# An antibody Fv against a KEOPS complex subunit

Our target is a KEOPS complex subunit from Nitrososphaerota: MSLEGQPVESEAELRMRFESELTAELVMKALQPDNEPLPSGLHITVKRAGSTLIFKVRSKRPIMSLLATLDDIISSTILVLRAAKAVERPSSPEG

Our starting design is this antibody Fv: VH: QITLKESGPTLVKPTQTLTLTCTFSGFSLNKLFFHGSWIRQPPGKALEWLASIKLLDLKEYNPSLKSRLTVTKDTSKNQVVLTMTNMDPVDTATYYCAREFQGHFFYWGQGTLVTVSS VL: DIQMTQSPSSLSTSVGDRVTITCRASQDINLGLAWYQQKPGKAPKLLIYDARMLESGVASRFSGSGSGTDFTFTISSLQPEDVATYFCQQASSSPLTFGQGTKLEIK

The site combines a target loop around P39, a helical face running from S65 to V80, and a corner at R61 and P62. At the outset, the VH loops cover the first two, and VL sits at the corner.

Binder residues carry a VH or VL label, bare residues are the target's, and numbering is sequential along each chain. All structures and outcomes here are computed predictions, with no laboratory measurement behind them. Each mutant is built from and compared with the best so far, our working design.

## The helical face and the VL edge

We begin with VH L55→M and VH Q102→Y, which together rank far worse. Originally, the leucine touches L31, while the glutamine hydrogen-bonds to S65 and T69. The mutant cannot be placed reliably, so we have no new contacts to read.

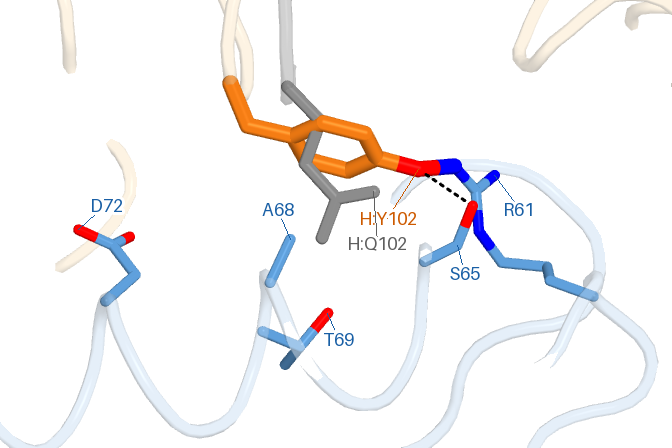
VH Q102→Y near S65, T69 and D72, with the old side chain gray, the new one orange and target residues blue. Throughout, dashed lines are the polar contacts of just the one model drawn; some don't hold up in repeat predictions, and the text doesn't count them.

VH K31→G with VL R52→Y scores above the start and becomes the working design. The glycine trades a salt bridge with D34 for a backbone hydrogen bond to E36. The tyrosine lies against G5, P7 and P62, where arginine had no lasting contact. Either substitution could be responsible.

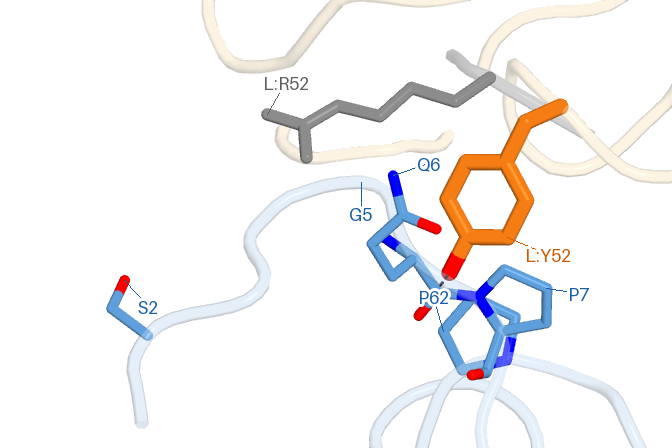
VL R52→Y beside G5, P7 and P62.

## Between the target loop and the helix

The predicted effect of VH F33→R with VH L58→M is strongly negative. The phenylalanine nestles among L38, I44, T69 and D72, whereas arginine lies against L31 and E36. Methionine only grazes the leucine's partner, L79. The partly nonpolar pocket may suit a long, charged side chain poorly.

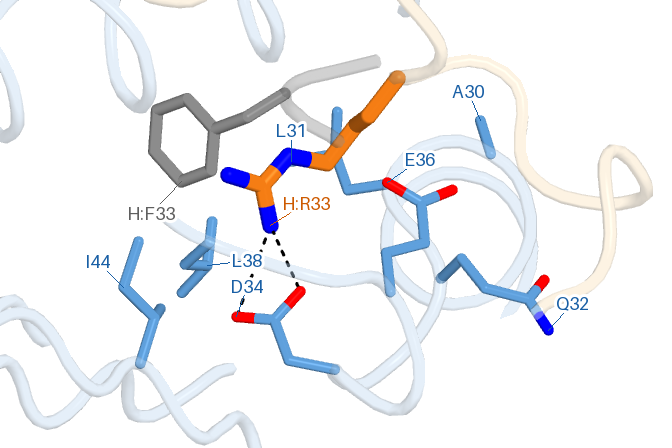
VH F33→R near L31, E36, L38 and I44, with the old binder laid onto the new pose.

Next, VH R99→V with VH F101→D ranks worse. Valine gives up a salt bridge to E36 and a hydrogen bond to the P37 backbone. Aspartate keeps P39 and pairs with R61, but loses the ring's contacts with L38 and L42. The new charge pair apparently cannot cover those losses.

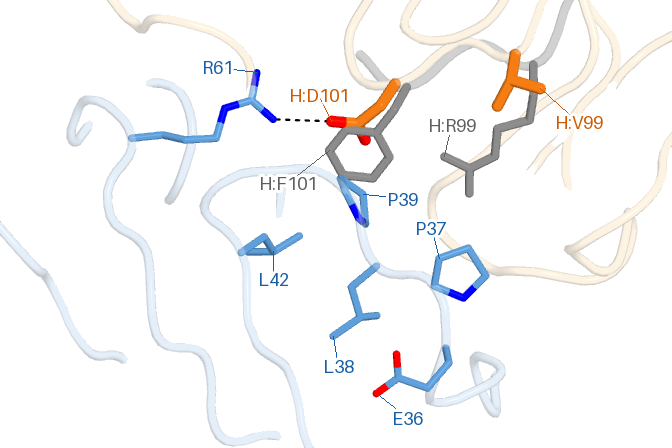
VH R99→V and VH F101→D with E36, P37, P39 and R61.

On its own, VH Q102→L is predicted to be highly deleterious. In the working design, this glutamine hydrogen-bonds to R61, T69 and D72. Leucine is similar in size but its side chain cannot make such bonds, which plausibly explains why no dependable complex emerges.

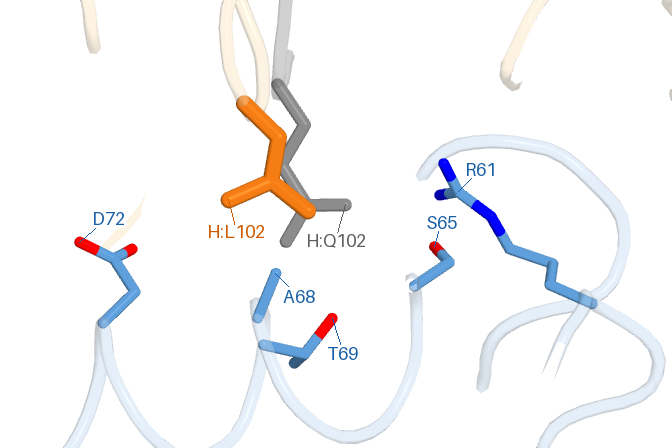
VH Q102→L among R61, T69 and D72.

## Around R61 and P62

Combining VH N30→S with VL Y52→R scores below the working design. VH position 30 skims the target either way, while the returning arginine loses the tyrosine's packing on G5, P7 and P62. Arginine may be a poor fit here, though the pairing leaves that uncertain.

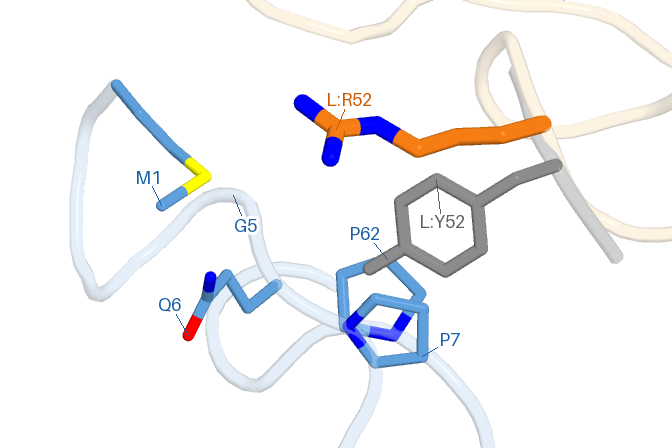
VL Y52→R near M1, G5, P7 and P62.

VH F101→K with VH Q102→V is computed to be very unfavorable. We remove both the ring against L38, P39 and L42 and the hydrogen-bonding amide, and the mutant's placement is uncertain. Judging from the leucine mutant, losing the glutamine could be enough.

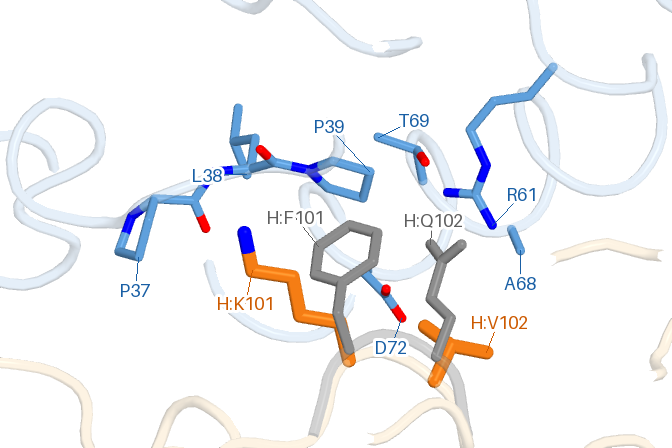
VH F101→K and VH Q102→V, laid onto the earlier design's pose, near P39, R61 and T69.

For VL D50→M, the prediction is neutral, and we keep the aspartate. Its salt bridge to R61 and hydrogen bond to S65 give way to methionine packing on M64, with P62 retained. Nonpolar contact seems able to compensate here.

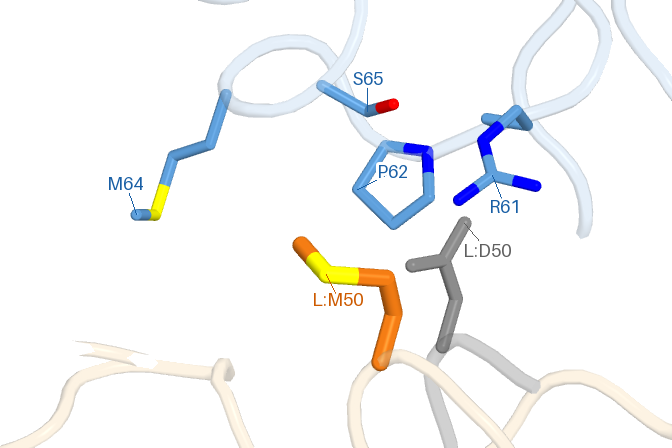
VL D50→M beside R61, P62, M64 and S65.

Nearby, VL M53→F ranks worse. Methionine lies along K60 and R61, while the ring meets P62 instead, and VH Q102 swaps its bonds to R61 and D72 for bonds to S65. A flexible chain may fit this corner better.

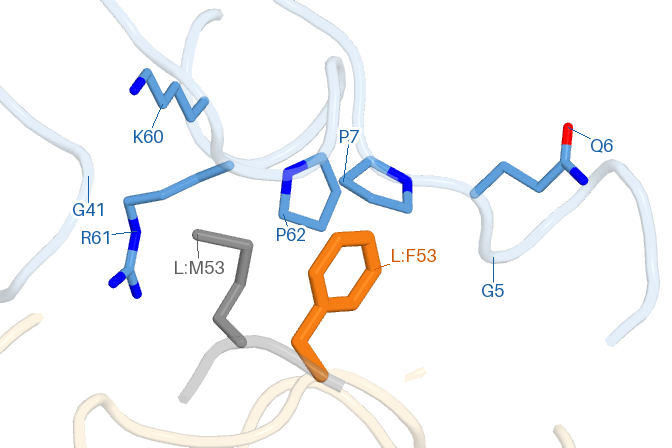
VL M53→F with K60, R61 and P62.

## The VH loops around E36 and T69

VH F33→S with VL Y52→G scores about level with the working design and is not kept. Serine merely brushes L38, and glycine loses the tyrosine's packing. The contacts do not explain why this costs so little, but neither ring appears indispensable.

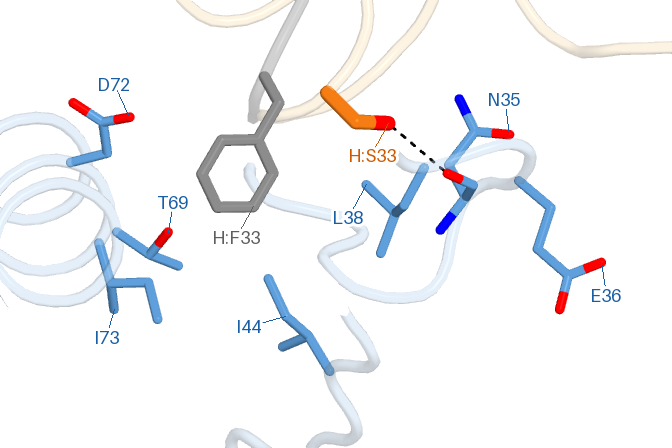
VH F33→S among L38, I44, T69 and D72.

Now take VH Q102→Y alone: its predicted effect is strongly negative. The amide that bonds to R61, T69 and D72 is gone, and no trustworthy pose results. Tyrosine's hydroxyl is apparently no substitute, perhaps because the ring is too bulky. This change could account for our first mutant's result.

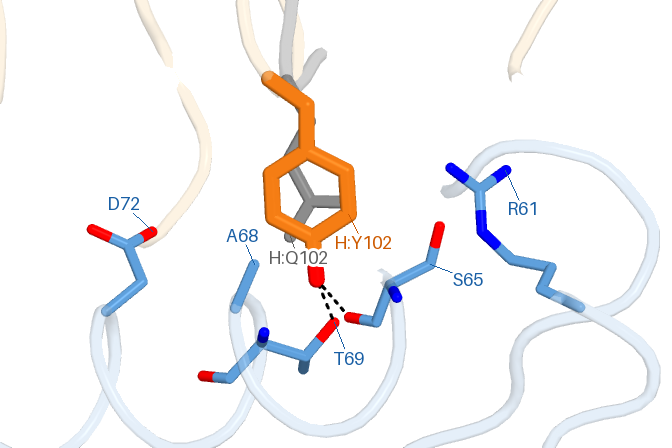
VH Q102→Y near R61, T69 and D72.

VH F34→R with VH F101→I is predicted to be neutral, so the working design stands. Arginine loses a backbone hydrogen bond to E36, and isoleucine holds P39 but not L38 or L42. A smaller hydrophobic residue may suffice at VH position 101.

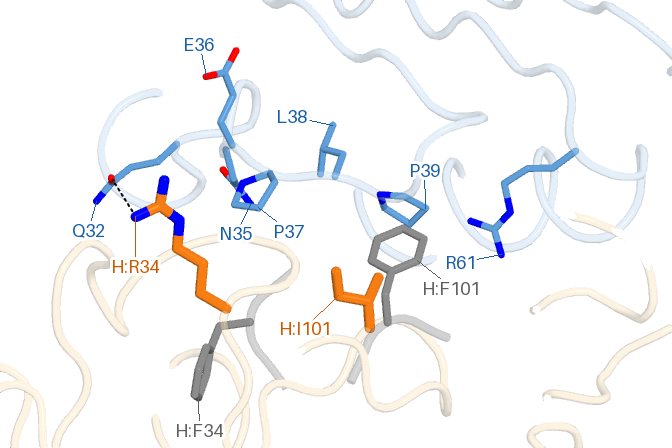
VH F34→R and VH F101→I along N35, E36, L38 and P39.

With VH Q102→I, the design ranks far worse. Once more the hydrogen-bonding side chain is removed, and the Fv finds no convincing position. This polar patch seems to need a polar partner.

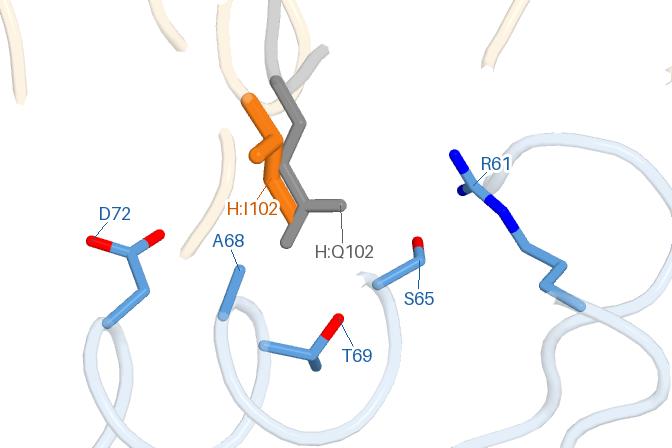
VH Q102→I facing R61, T69 and D72.

VH L32→D with VH Y107→I scores far below the working design. Leucine rests on L31 and I73, whereas aspartate loses that packing and brings its negative charge close to E36. Isoleucine drops the tyrosine's contact with P37. Repulsion and lost packing probably both contribute.

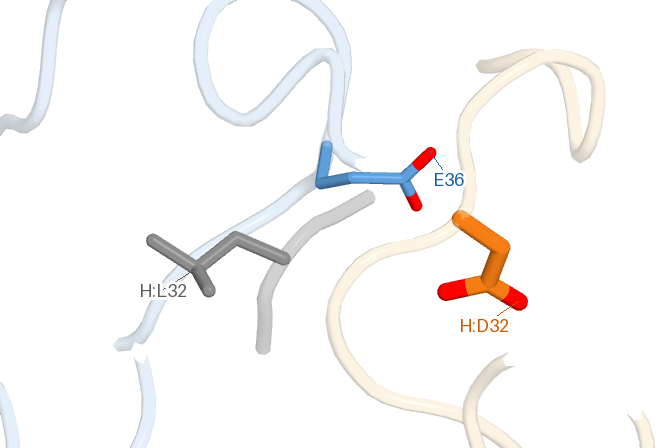
VH L32→D near E36, with the old binder laid onto the new pose.

## The flanks and the CDR1 loops

The pair VH L55→S and VL M53→Q is computed to be highly unfavorable. Serine loses the leucine's contact with S76, and glutamine exchanges packing on K60 and R61 for a hydrogen bond to the K60 backbone. The salt bridge from VH R99 to E36 also disappears. We cannot separate the two effects.

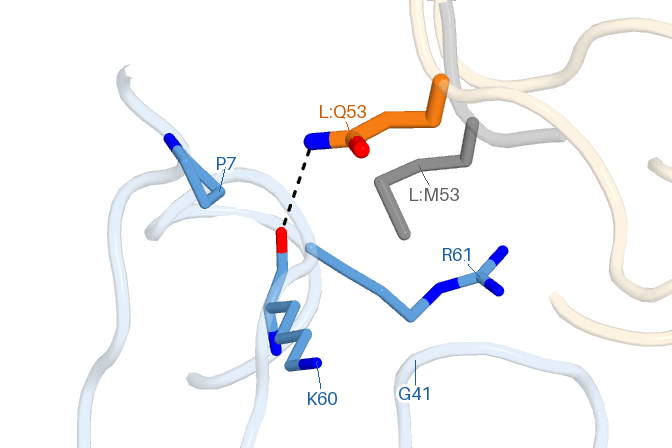
VL M53→Q beside K60 and R61.

VH H35→R is predicted to be beneficial, and it joins the working design. Neither histidine nor arginine makes steady contact with the target, so the contacts do not explain the gain. An indirect effect on loop shape or charge is possible.

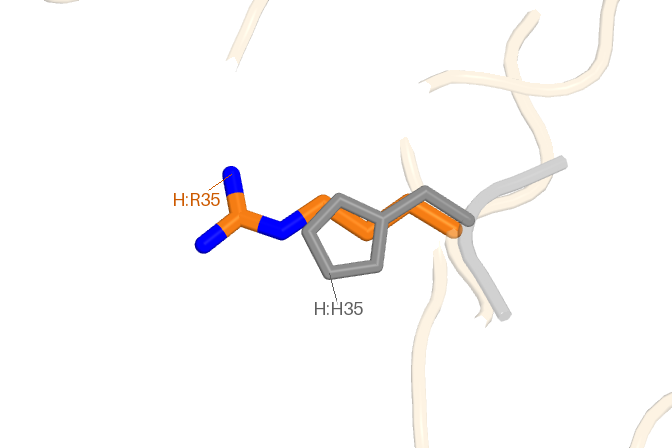
VH H35→R, with no target residue close enough to be drawn.

On that background, VH F33→H with VH F34→V ranks worse. Histidine gains a hydrogen bond to D72 but loses L38 and I73, while valine keeps the backbone bond to E36. Since serine was tolerated at VH position 33 in another pairing, lost packing is at most a partial explanation.

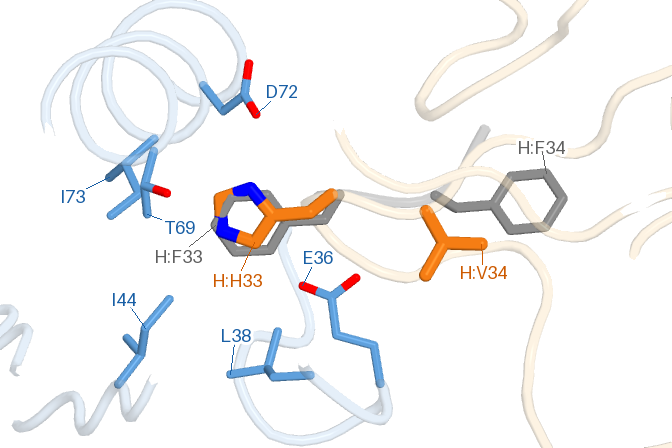
VH F33→H and VH F34→V with E36, L38, D72 and I73.

VL N30→Y leaves the ranking about the same and is not adopted. Asparagine only just reaches M64, and tyrosine finds no consistent partner, suggesting a peripheral position.

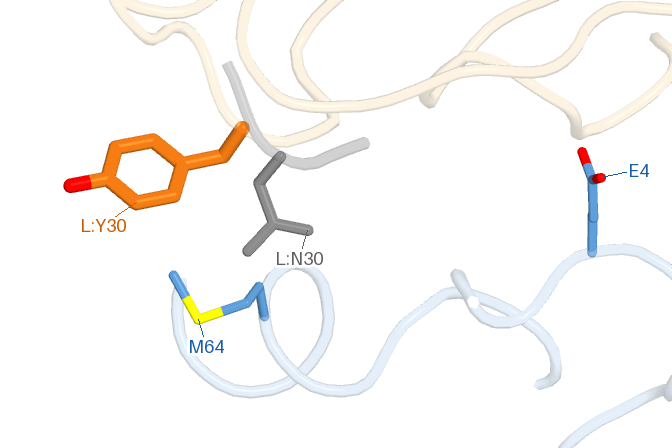
VL N30→Y with E4 and M64.

## The whole interface

The best design carries VH K31→G, VH H35→R and VL R52→Y. It ranks far better than the start, and its predicted interface is moderately confident.

Here is its sequence: VH: QITLKESGPTLVKPTQTLTLTCTFSGFSLNGLFFRGSWIRQPPGKALEWLASIKLLDLKEYNPSLKSRLTVTKDTSKNQVVLTMTNMDPVDTATYYCAREFQGHFFYWGQGTLVTVSS VL: DIQMTQSPSSLSTSVGDRVTITCRASQDINLGLAWYQQKPGKAPKLLIYDAYMLESGVASRFSGSGSGTDFTFTISSLQPEDVATYFCQQASSSPLTFGQGTKLEIK

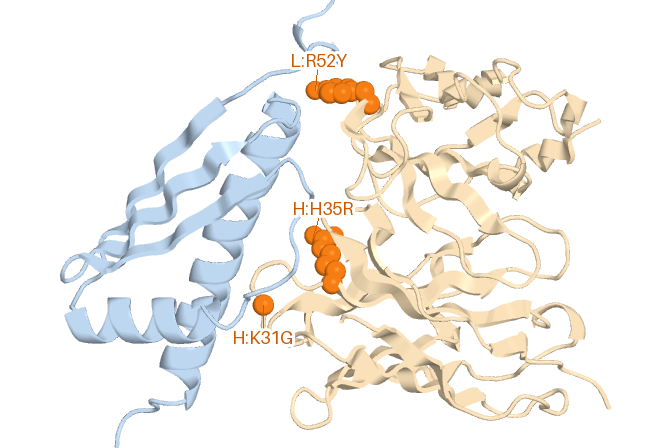
The final complex, with the target pale blue, the binder pale orange and side chains that differ from the start as orange spheres.

So what does this target want? Most clearly, the predictions favor glutamine at VH position 102, bonding to R61, T69 and D72. They also prefer methionine to phenylalanine at VL position 53, and arginine to histidine at VH position 35.

With less certainty, because the evidence comes from paired substitutions, they favor leucines at VH positions 32 and 55, a hydrophobic side chain at VH position 101 against P39, and VH R99 opposite E36. VH G31 and VL Y52 are favored together. VH F33 fills the pocket between loop and helix, although a small residue can be tolerated, and VL positions 30 and 50 show some latitude.

The predictions argue against aliphatic residues or tyrosine at VH position 102 and, more tentatively, against acidic residues at VH positions 32 and 101 or arginine at VH position 33 and VL position 52.